Minibinder design against aminoglycoside 6-adenylyltransferase

The target is aminoglycoside 6-adenylyltransferase from Bacilli.

Target sequence: MRTEEEMFHLILDTAKNDSRVLAVGLTGSRTNQRVPKDGFQDYDIVYIVESVDEFVSDQNWIDQFGLRLIMQTPENMVLFPPTGNGKFTYLMLFEDGNRIDLTLCPKELADTWNEGDGLAEILLDKQQLLPVLAKATDQEYWIKCPTQEEFSDCCNEFWWVSTYVVKGLCRNELFYAADHLNEICRKELLRLLSWQVGSDHGYHFSVGKNYKYLPNYLDKEHYQALLKTLDLSSISSAWEALVSLQEQFDDYAQVFSKCSNLIYDHQTAKKVMHYTTDFC

Starting binder: MTELEQLEAEFDALYAKIASGLASNAELDRDIDALVRKLYRYADGVADSTAADEMIATLRRRQSLLPW

A model of the two together, with the target as the first chain:
């Protein structure tokens, strides 16, 4: 497996040796000094180029980055509409386990190469084309203390949609129930948990995309209780998961509301839990 | 305008915003979540949810491509 140093050497040398590449930018987690590094982090690379079409029409130039296990070119796909904004992206997994997400950005779009993201760094700028960047920061992704309205909406969404999970389970529609539980109910619980973690630790950090660092802030017992609700392999296990998530949400919402001086509608929560158990 | 026509207009506006490169990934992530929730509420209220389901899938795919 090529090292981080070898990968950046390859990425930068390719750009230095090709006069059509004017600048190189880095985005994403590799610009973030606040997160742990590992071998699974993508190399999110932007080449600012003279002409995107000149590269894309050459089917072989991209092969110099290594032997690919699989590649996706989103702008060439039909099932998923391309953005059509003049940029072109190669999403590559190599046989050595490294990943490069390489975006070709036409020089006419150089001013917005990083798409306004704070996790961005300039690696090479041959012609001083790129705007000056502040130091890379994940501040836009930090946990923010919710307003009363945001807290109320999070709670209402959880309890409201949980009644749709009840409906799905009663109809024996496991895919429908699991989808609503995971895509809505669980995400609201994870949002609430992130707010509690922010309250405990000062609201000046991110728990990561898809809450990937959230377990680092949970005690073992609470983390195991969450993991237990991932078993949605049967109607029976999905009922257990729903009831457990409802109990966990209600407990966390009561604790968080007290420590943050927010109003929590515990009465609605009790009514929905009672409604749920009537159908269990 | 019907509720579906309004949601389709919101989808088109958000997709143009994604393509513009003028919004941060954090802003786009929040905007996608918000519209997807509206689409779920609509889909659960109608017999034919195909249009909403397709918009949800498209938005989730674009969200997965946001680097952060």
């Amino acid at each position: 497996m090529r090292t981080e140093e070898e990968m950046f050497h390859l990425i930068l040398d390719t750009a230095k040796n090709d006069s059509r590449v004017l600048a190189v930018g880095l985005t994403g987690s590799r610009t973030n000094q606040r997160v742990p590094k590992d071998g699974f982090q993508d190399y999110d690379i932007v080449y600012i180029v003279e002409s995107v079409d000149e590269f894309v029409s050459d089917q072989n130039w991209i092969d110099q980055f290594g032997l690919r296990l699989i590649m996706q070119t989103p702008e060439n796909m039909v099932l998923f509409p391309p953005t059509g904004n003049g940029k072109f992206t190669y999403l590559m997994l190599f046989e050595d386990g490294n990943r490069i997400d390489l975006t070709l950005c036409p020089k006419e779009l150089a001013d917005t190469w990083n798409e306004g993201d704070g996790l961005a760094e300039i690696l090479l700028d041959k012609q001083q084309l790129l705007p000056v960047l502040a130091k890379a920061t994940d501040q836009e992704y930090w946990i923010k203390c919710p307003t009363q309205e945001e807290f109320s909406d999070c709670c209402n969404e959880f309890w409201w949609v949980s009644t749709y999970v009840v409906k799905g389970l009663c109809r024996n529609e496991l895919f429908y129930a699991a989808d609503h539980l995971n895509e809505i109910c669980r995400k609201e619980l994870l949002r609430l948990l992130s707010w509690q973690v922010g309250s405990d630790h000062g609201y000046h950090f991110s728990v990561g995309k898809n809450y990937k660092y959230l377990p680092n802030y949970l005690d073992k017992e609470h983390y195991q209780a969450l993991l237990k609700t991932l078993d949605l392999s049967s109607i029976s296990s999905a009922w257990e998961a729903l009831v457990s998530l409802q109990e966990q949400f209600d407990d966390y919402a009561q604790v968080f509301s007290k420590c943050s001086n927010l109003i929590y509608d515990h009465q609605t929560a009790k009514k929905v839990m009672h409604y749920t158990t009537d159908f269990c | 305008m019907t509720e579906l026509e309004q949601l389709e207009a919101e989808f088109d506006a958000l997709y143009a915003k994604i393509a513009s490169g003028l919004a941060s990934n954090a802003e786009l992530d929040r905007d996608i979540d918000a519209l997807v929730r509206k689409l779920y509420r609509y889909a659960d209220g109608v017999a034919d949810s195909t249009a909403a389901d397709e918009m949800i899938a498209t938005l989730r795919r674009r969200q997965s491509l946001l680097p952060w």

Every structure and effect on binding described here comes from computation, not experiment.

Arg61Trp, in binder helix 3, is predicted to strengthen binding and becomes the working design. The arginine hydrogen-bonds to target Gln72 and rests against Phe80. Tryptophan gives up that bond but covers target Pro74, Met77 and Phe80, a nonpolar patch that probably suits a ring. Binder Leu65 also reaches Pro74, and binder Asn25 gains a backbone hydrogen bond to target Asp117.

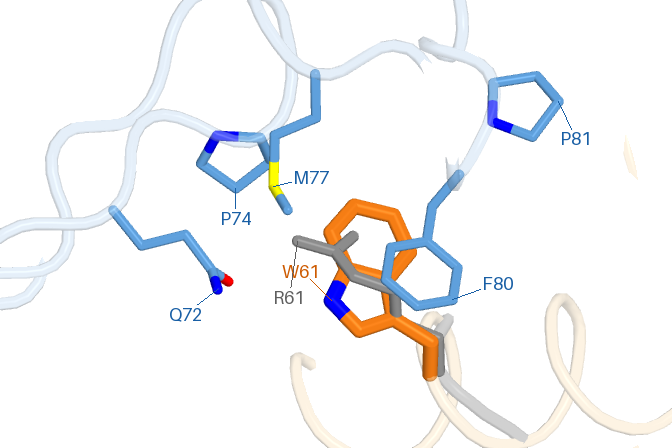
Arg61Trp, with the old side chain in gray, the new one in orange and target Gln72, Pro74, Met77 and Phe80 in blue. Throughout, dashed lines are the polar contacts of just the one model drawn; only those that persist from model to model count as bonds in the text.

Asp44Glu/Leu65Ala, in helices 2 and 3, is a poorer predicted binder. Glutamate keeps the hydrogen bonds to target Tyr176 and His180 and adds a salt bridge to Lys167, but no longer packs against His180. Alanine loses leucine's contact with target Pro74. Either loss could outweigh the new charge pair.

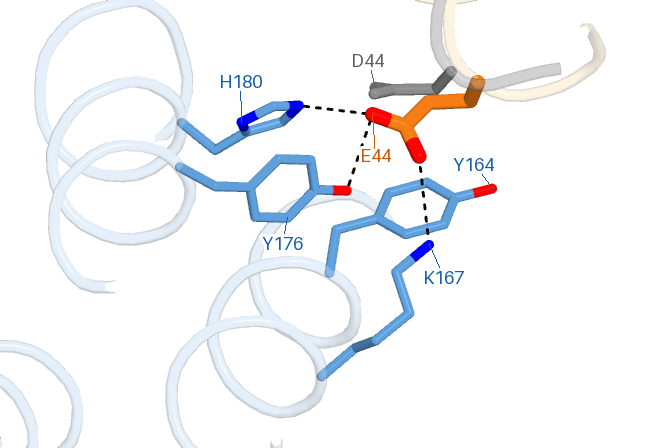
Asp44Glu beside target Tyr164, Lys167, Tyr176 and His180.

Ala19Gln/Arg37Lys is predicted to weaken binding. In the loop after helix 1, residue 19 trades its contacts with target Asn85 for Thr83. In helix 2, lysine retains arginine's salt bridge to target Glu188 but loses Glu157 and Ile184, suggesting that arginine's longer, forked side chain spans these acids better.

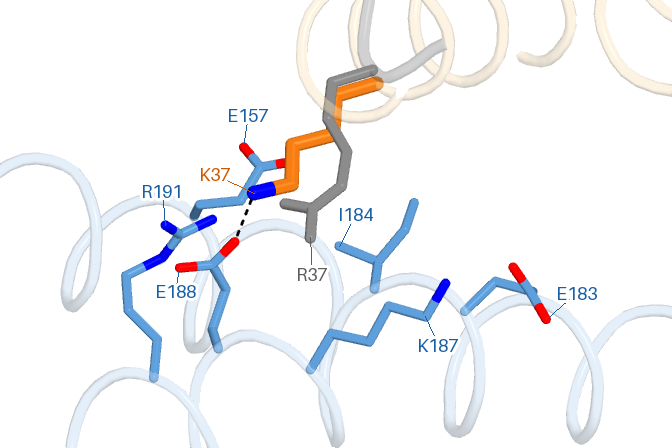
Arg37Lys among target Glu157, Ile184, Glu188 and Arg191.

Leu66Ile/Pro67Tyr, in the binder's tail, leaves predicted binding about the same and is not kept. Residue 66 bonds to target Lys209 through its backbone, which isoleucine can also do. Proline rests on target Asp44, whereas tyrosine only grazes that residue and its surroundings.

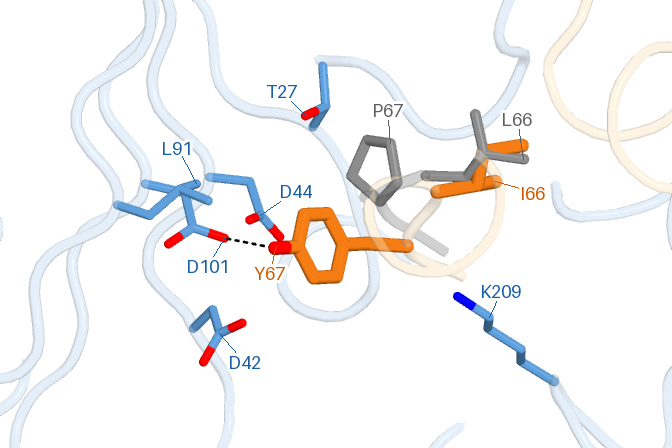
Leu66Ile/Pro67Tyr near target Asp42, Asp44, Asp101 and Lys209.

The mutant Ala19Thr/Arg41Pro/Arg62Gln is a far poorer predicted binder. It cannot be placed reliably on the target, so its contacts are unknown. The changes remove the charges pairing binder Arg41 with target Glu157 and binder Arg62 with target Glu75. Proline may also distort helix 2, though no single change can be blamed.

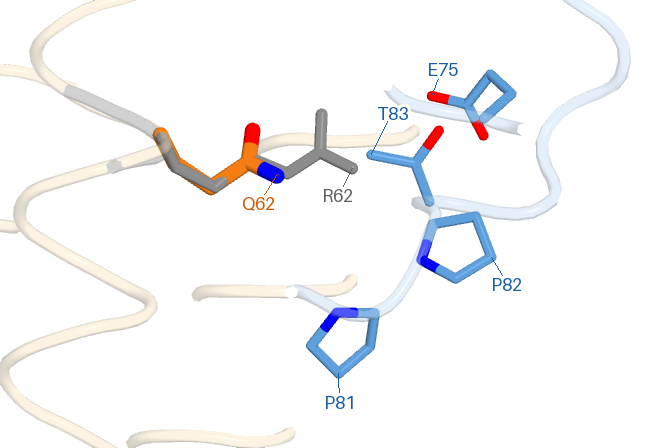
Arg62Gln, overlaid on the working design's pose, near target Glu75, Pro81 and Thr83.

With Ala19Arg/Trp61Tyr, predicted binding is essentially unchanged, and the working design stands. Tyrosine covers the same nonpolar patch as tryptophan and adds a hydrogen bond to target Gln72. Arginine lies along target Thr83 to Asn85 and bonds to the Thr83 backbone, while alanine's backbone bond to Asn85 disappears.

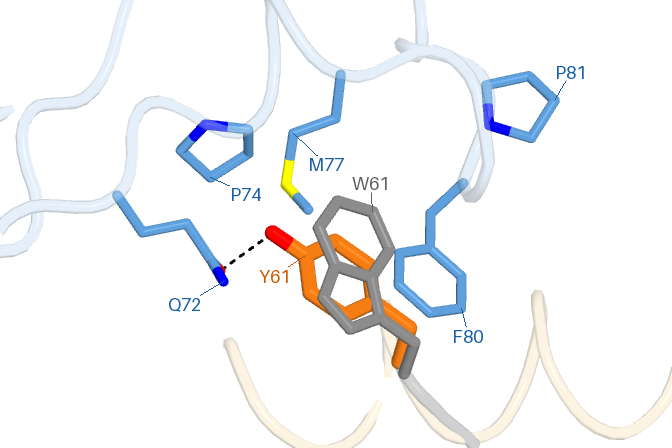
Trp61Tyr against target Gln72, Pro74, Met77 and Phe80.

Trp68Leu, at the binder's last residue, is predicted to weaken binding. Tryptophan lies against target Tyr141, Gly208 and Lys209. Leucine keeps Tyr141 and Lys209 but misses Gly208, so the broad, flat ring probably fills this site better than a smaller branched chain.

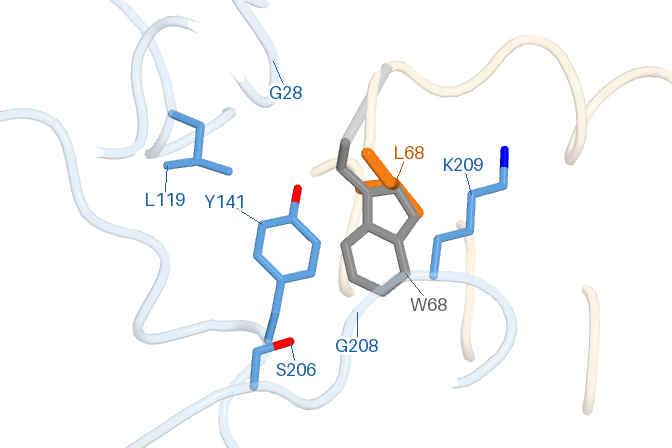
Trp68Leu beside target Tyr141, Gly208 and Lys209.

Ser24Thr/Tyr40Lys makes a poorer predicted binder. Threonine, just before helix 2, keeps serine's hydrogen bond to target Glu140 and adds packing there and on Gly116. Within the helix, tyrosine hydrogen-bonds to target Asp179 and lies across Asp179, His180 and Ile184. Lysine forms a salt bridge to Asp179 but packs only against Ile184, suggesting that a charge pair cannot replace the ring.

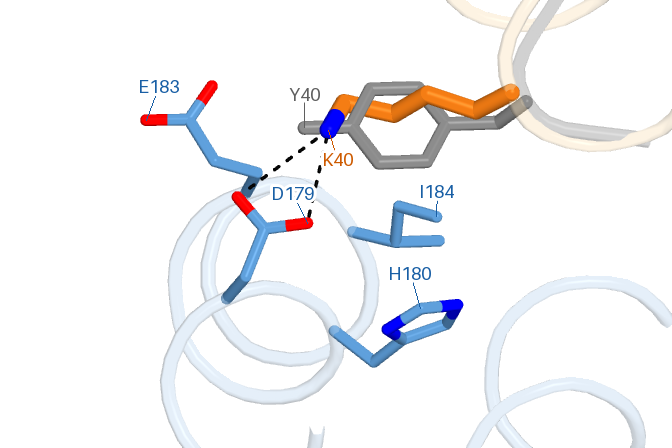
Tyr40Lys near target Asp179, His180 and Ile184.

Ala19Gly/Trp61Tyr gives a better predicted binder, and both changes are carried forward. Tyrosine again bonds to target Gln72. The backbone at 19 now bonds to target Lys87 instead of Asn85, while binder Ile18 picks up target Thr83 and Asn85. Only residue 19 differs from Ala19Arg/Trp61Tyr, so glycine is favored over arginine here, perhaps because its flexibility lets the loop settle. Binder Asn25 loses its backbone bond to target Asp117, as in several neutral and poorer mutants, so that bond explains little.

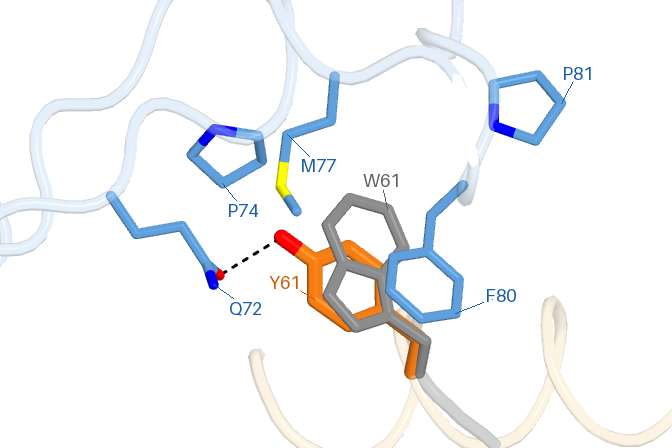
Trp61Tyr beside target Gln72, Pro74, Met77 and Phe80.

Arg62Leu/Pro67Asn is predicted to weaken binding greatly. Arginine, in helix 3, pairs with target Glu75, bonds to the Pro81 backbone and rests on Thr83; leucine merely brushes Thr83. Binder Ile18 and Gly19 also lose their backbone bonds to the target. Asparagine adds a hydrogen bond to target Asp44, so losing the arginine is the likelier cause, though it is not tested alone.

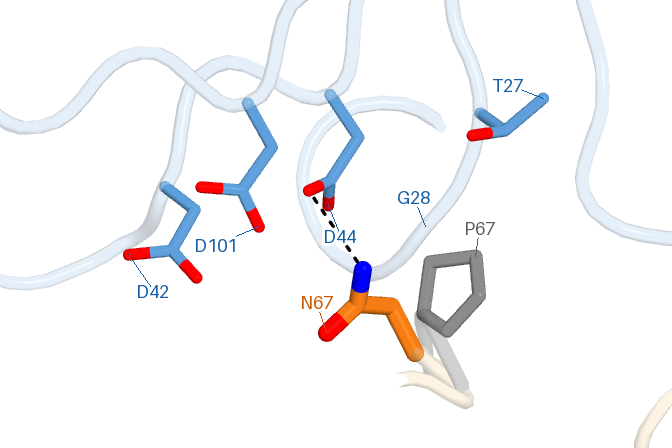
Pro67Asn near target Thr27, Asp42, Asp44 and Asp101.

Ala23Val/Arg41Glu/Arg60Tyr is a better predicted binder, and all three changes enter the working design. Residue 41 exchanges its salt bridge to target Glu157 for hydrogen bonds to Trp160 and Tyr164, and packs against the latter. In helix 3, tyrosine replaces arginine's salt bridge to target Glu183 with a hydrogen bond and removes a positive charge near target Lys187. Loop residue 23 only skims target Glu115 either way. The new bonds and reduced repulsion may both help.

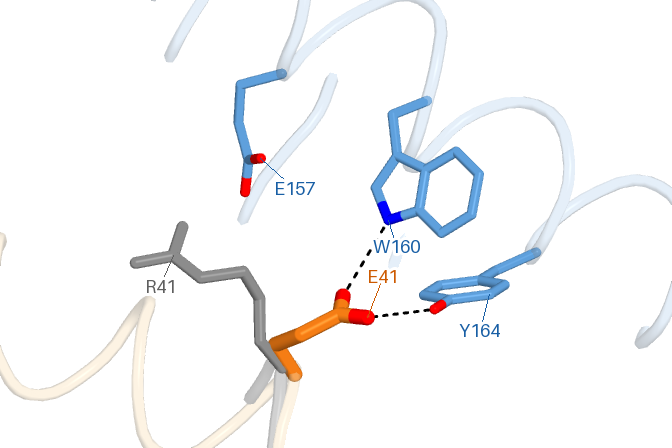
Arg41Glu with target Glu157, Trp160 and Tyr164.

The mutant Glu41Ile/Trp68Lys is a much poorer predicted binder. Isoleucine cannot hydrogen-bond to target Trp160 or Tyr164 and finds no lasting contact. Lysine loses tryptophan's packing on target Tyr141 and Gly208 and puts a positive charge beside Lys209. Binder Arg37 also loses its bridge to target Glu157. Both changes plausibly contribute.

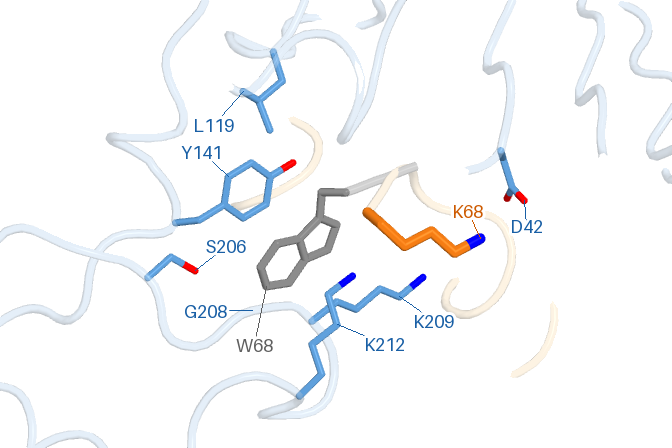
Trp68Lys near target Tyr141, Gly208, Lys209 and Lys212.

Gln63Glu, in helix 3, makes no appreciable difference to predicted binding and is not kept. Both residues bond to target Lys209 through the backbone, and the added charge forms no salt bridge.

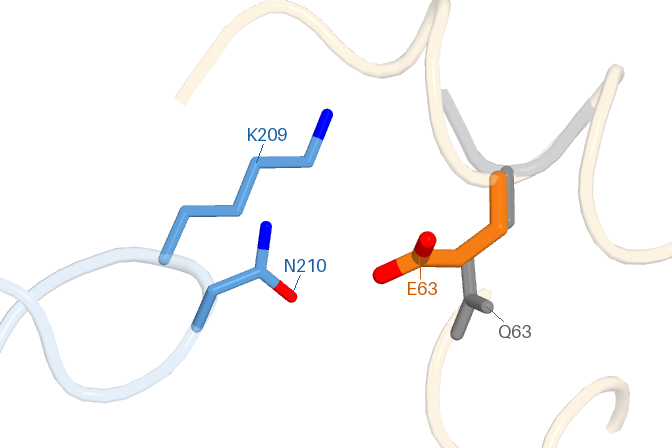
Gln63Glu beside target Lys209 and Asn210.

Val23Ile/Ala26Val/Tyr40Met is predicted to weaken binding sharply. Residue 23 stays marginal, and residue 26, early in helix 2, still rests on target Glu140 and Tyr141. Methionine keeps target His180 and Ile184 but loses tyrosine's bond and packing with Asp179. Binder Glu41 also loses its bond to target Trp160. The missing tyrosine is a plausible cause, although the two bulkier residues may share the blame.

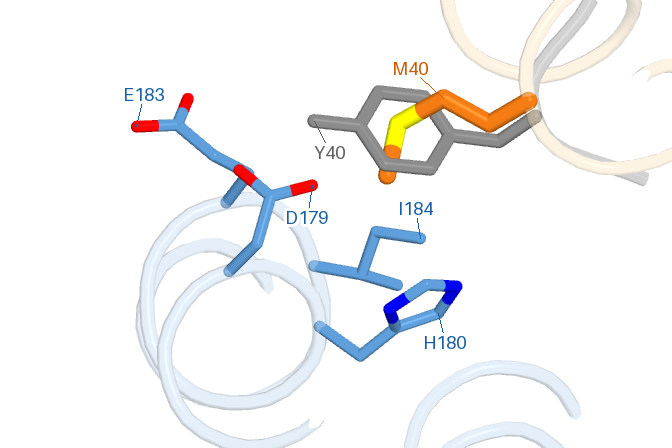
Tyr40Met near target Asp179, His180 and Ile184.

Glu41Leu/Ser64Arg yields a poorer predicted binder. Residue 64, in helix 3, keeps its backbone bond to target Lys209. Leucine hardly reaches target Trp160 and Tyr164, and like isoleucine it cannot accept their hydrogen bonds, which probably accounts for the decline.

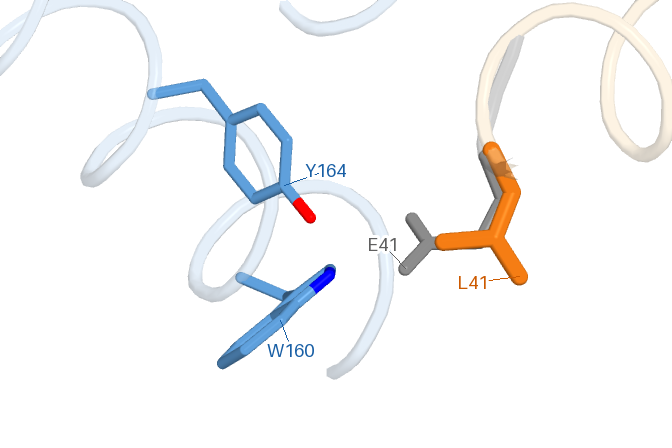
Glu41Leu beside target Trp160 and Tyr164.

Ala26Asn/Arg37Glu is predicted to weaken binding. Asparagine keeps alanine's contacts and adds a bond to the backbone of target Glu140. Reversing the charge at 37 gains a salt bridge to target Arg191, but turns the bridges to Glu157 and Glu188 into likely repulsion. The acids appear to matter more.

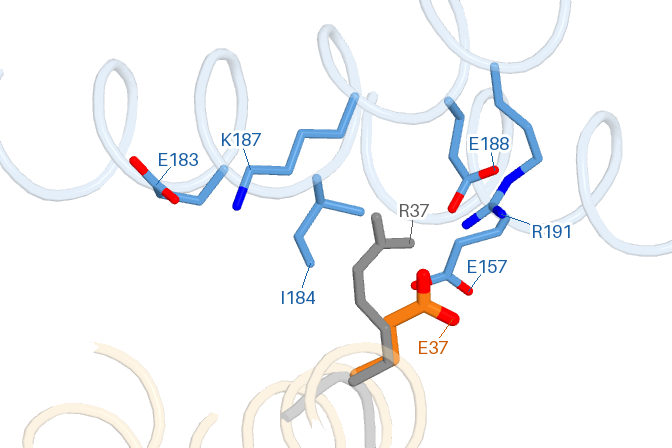
Arg37Glu among target Glu157, Glu188 and Arg191.

With Asp44Asn, predicted binding stays about level, and the change is not kept. Asparagine preserves the hydrogen bonds to target Tyr176 and His180, so the charge seems dispensable. It also gives up packing on His180 without evident cost, hinting that the earlier Asp44Glu/Leu65Ala result owes more to glutamate's length or the missing leucine.

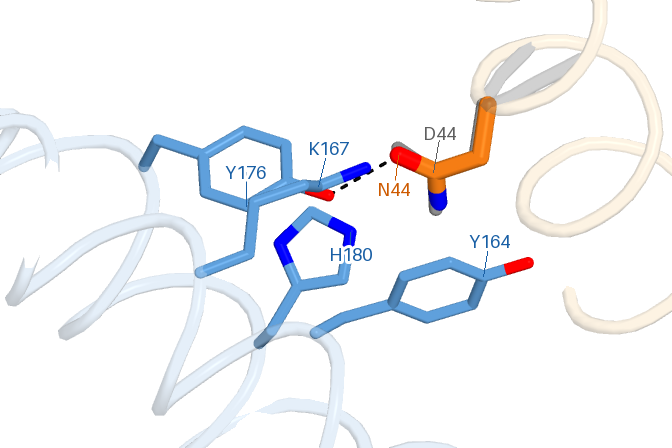
Asp44Asn beside target Tyr164, Tyr176 and His180.

The best design carries Ala19Gly/Ala23Val/Arg41Glu/Arg60Tyr/Arg61Tyr. It is a far better predicted binder than the start, with a confidently modelled interface.

Final binder: MTELEQLEAEFDALYAKIGSGLVSNAELDRDIDALVRKLYEYADGVADSTAADEMIATLYYRQSLLPW

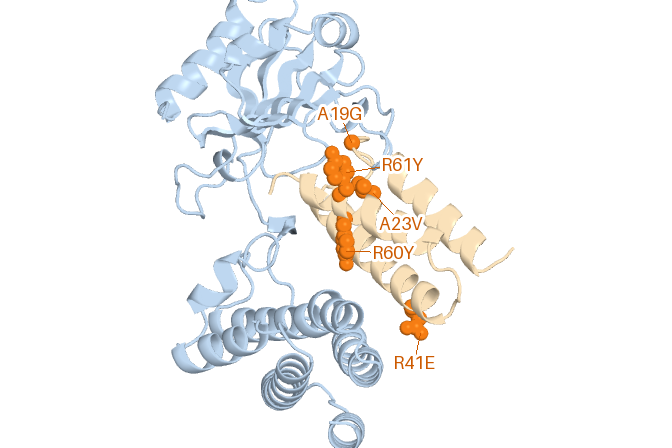
The final complex, with the target in pale blue, the binder in pale orange and side chains that differ from the start as orange spheres.

Along binder helix 2, the predictions favor arginine at 37 between target Glu157 and Glu188, tyrosine at 40 against Asp179 and His180, glutamate at 41 accepting bonds from Trp160 and Tyr164, and aspartate or asparagine at 44 for Tyr176 and His180. In helix 3 they favor an aromatic ring at 61 over target Pro74, Met77 and Phe80, arginine at 62 for Glu75, and possibly an uncharged hydrogen-bonding residue at 60. Glycine suits binder position 19, and the tail does best with tryptophan at 68 on target Tyr141, Gly208 and Lys209. Binder positions 63 and 66 bond through the backbone and tolerate similar side chains.

The predictions argue against aliphatic residues at binder position 41, an acid at 37, and losing the arginine at 62 or the rings at 40 and 68. The ring preferences at 61 and 68 rest on single changes, while most of the others are inferred from combined mutants and are less certain.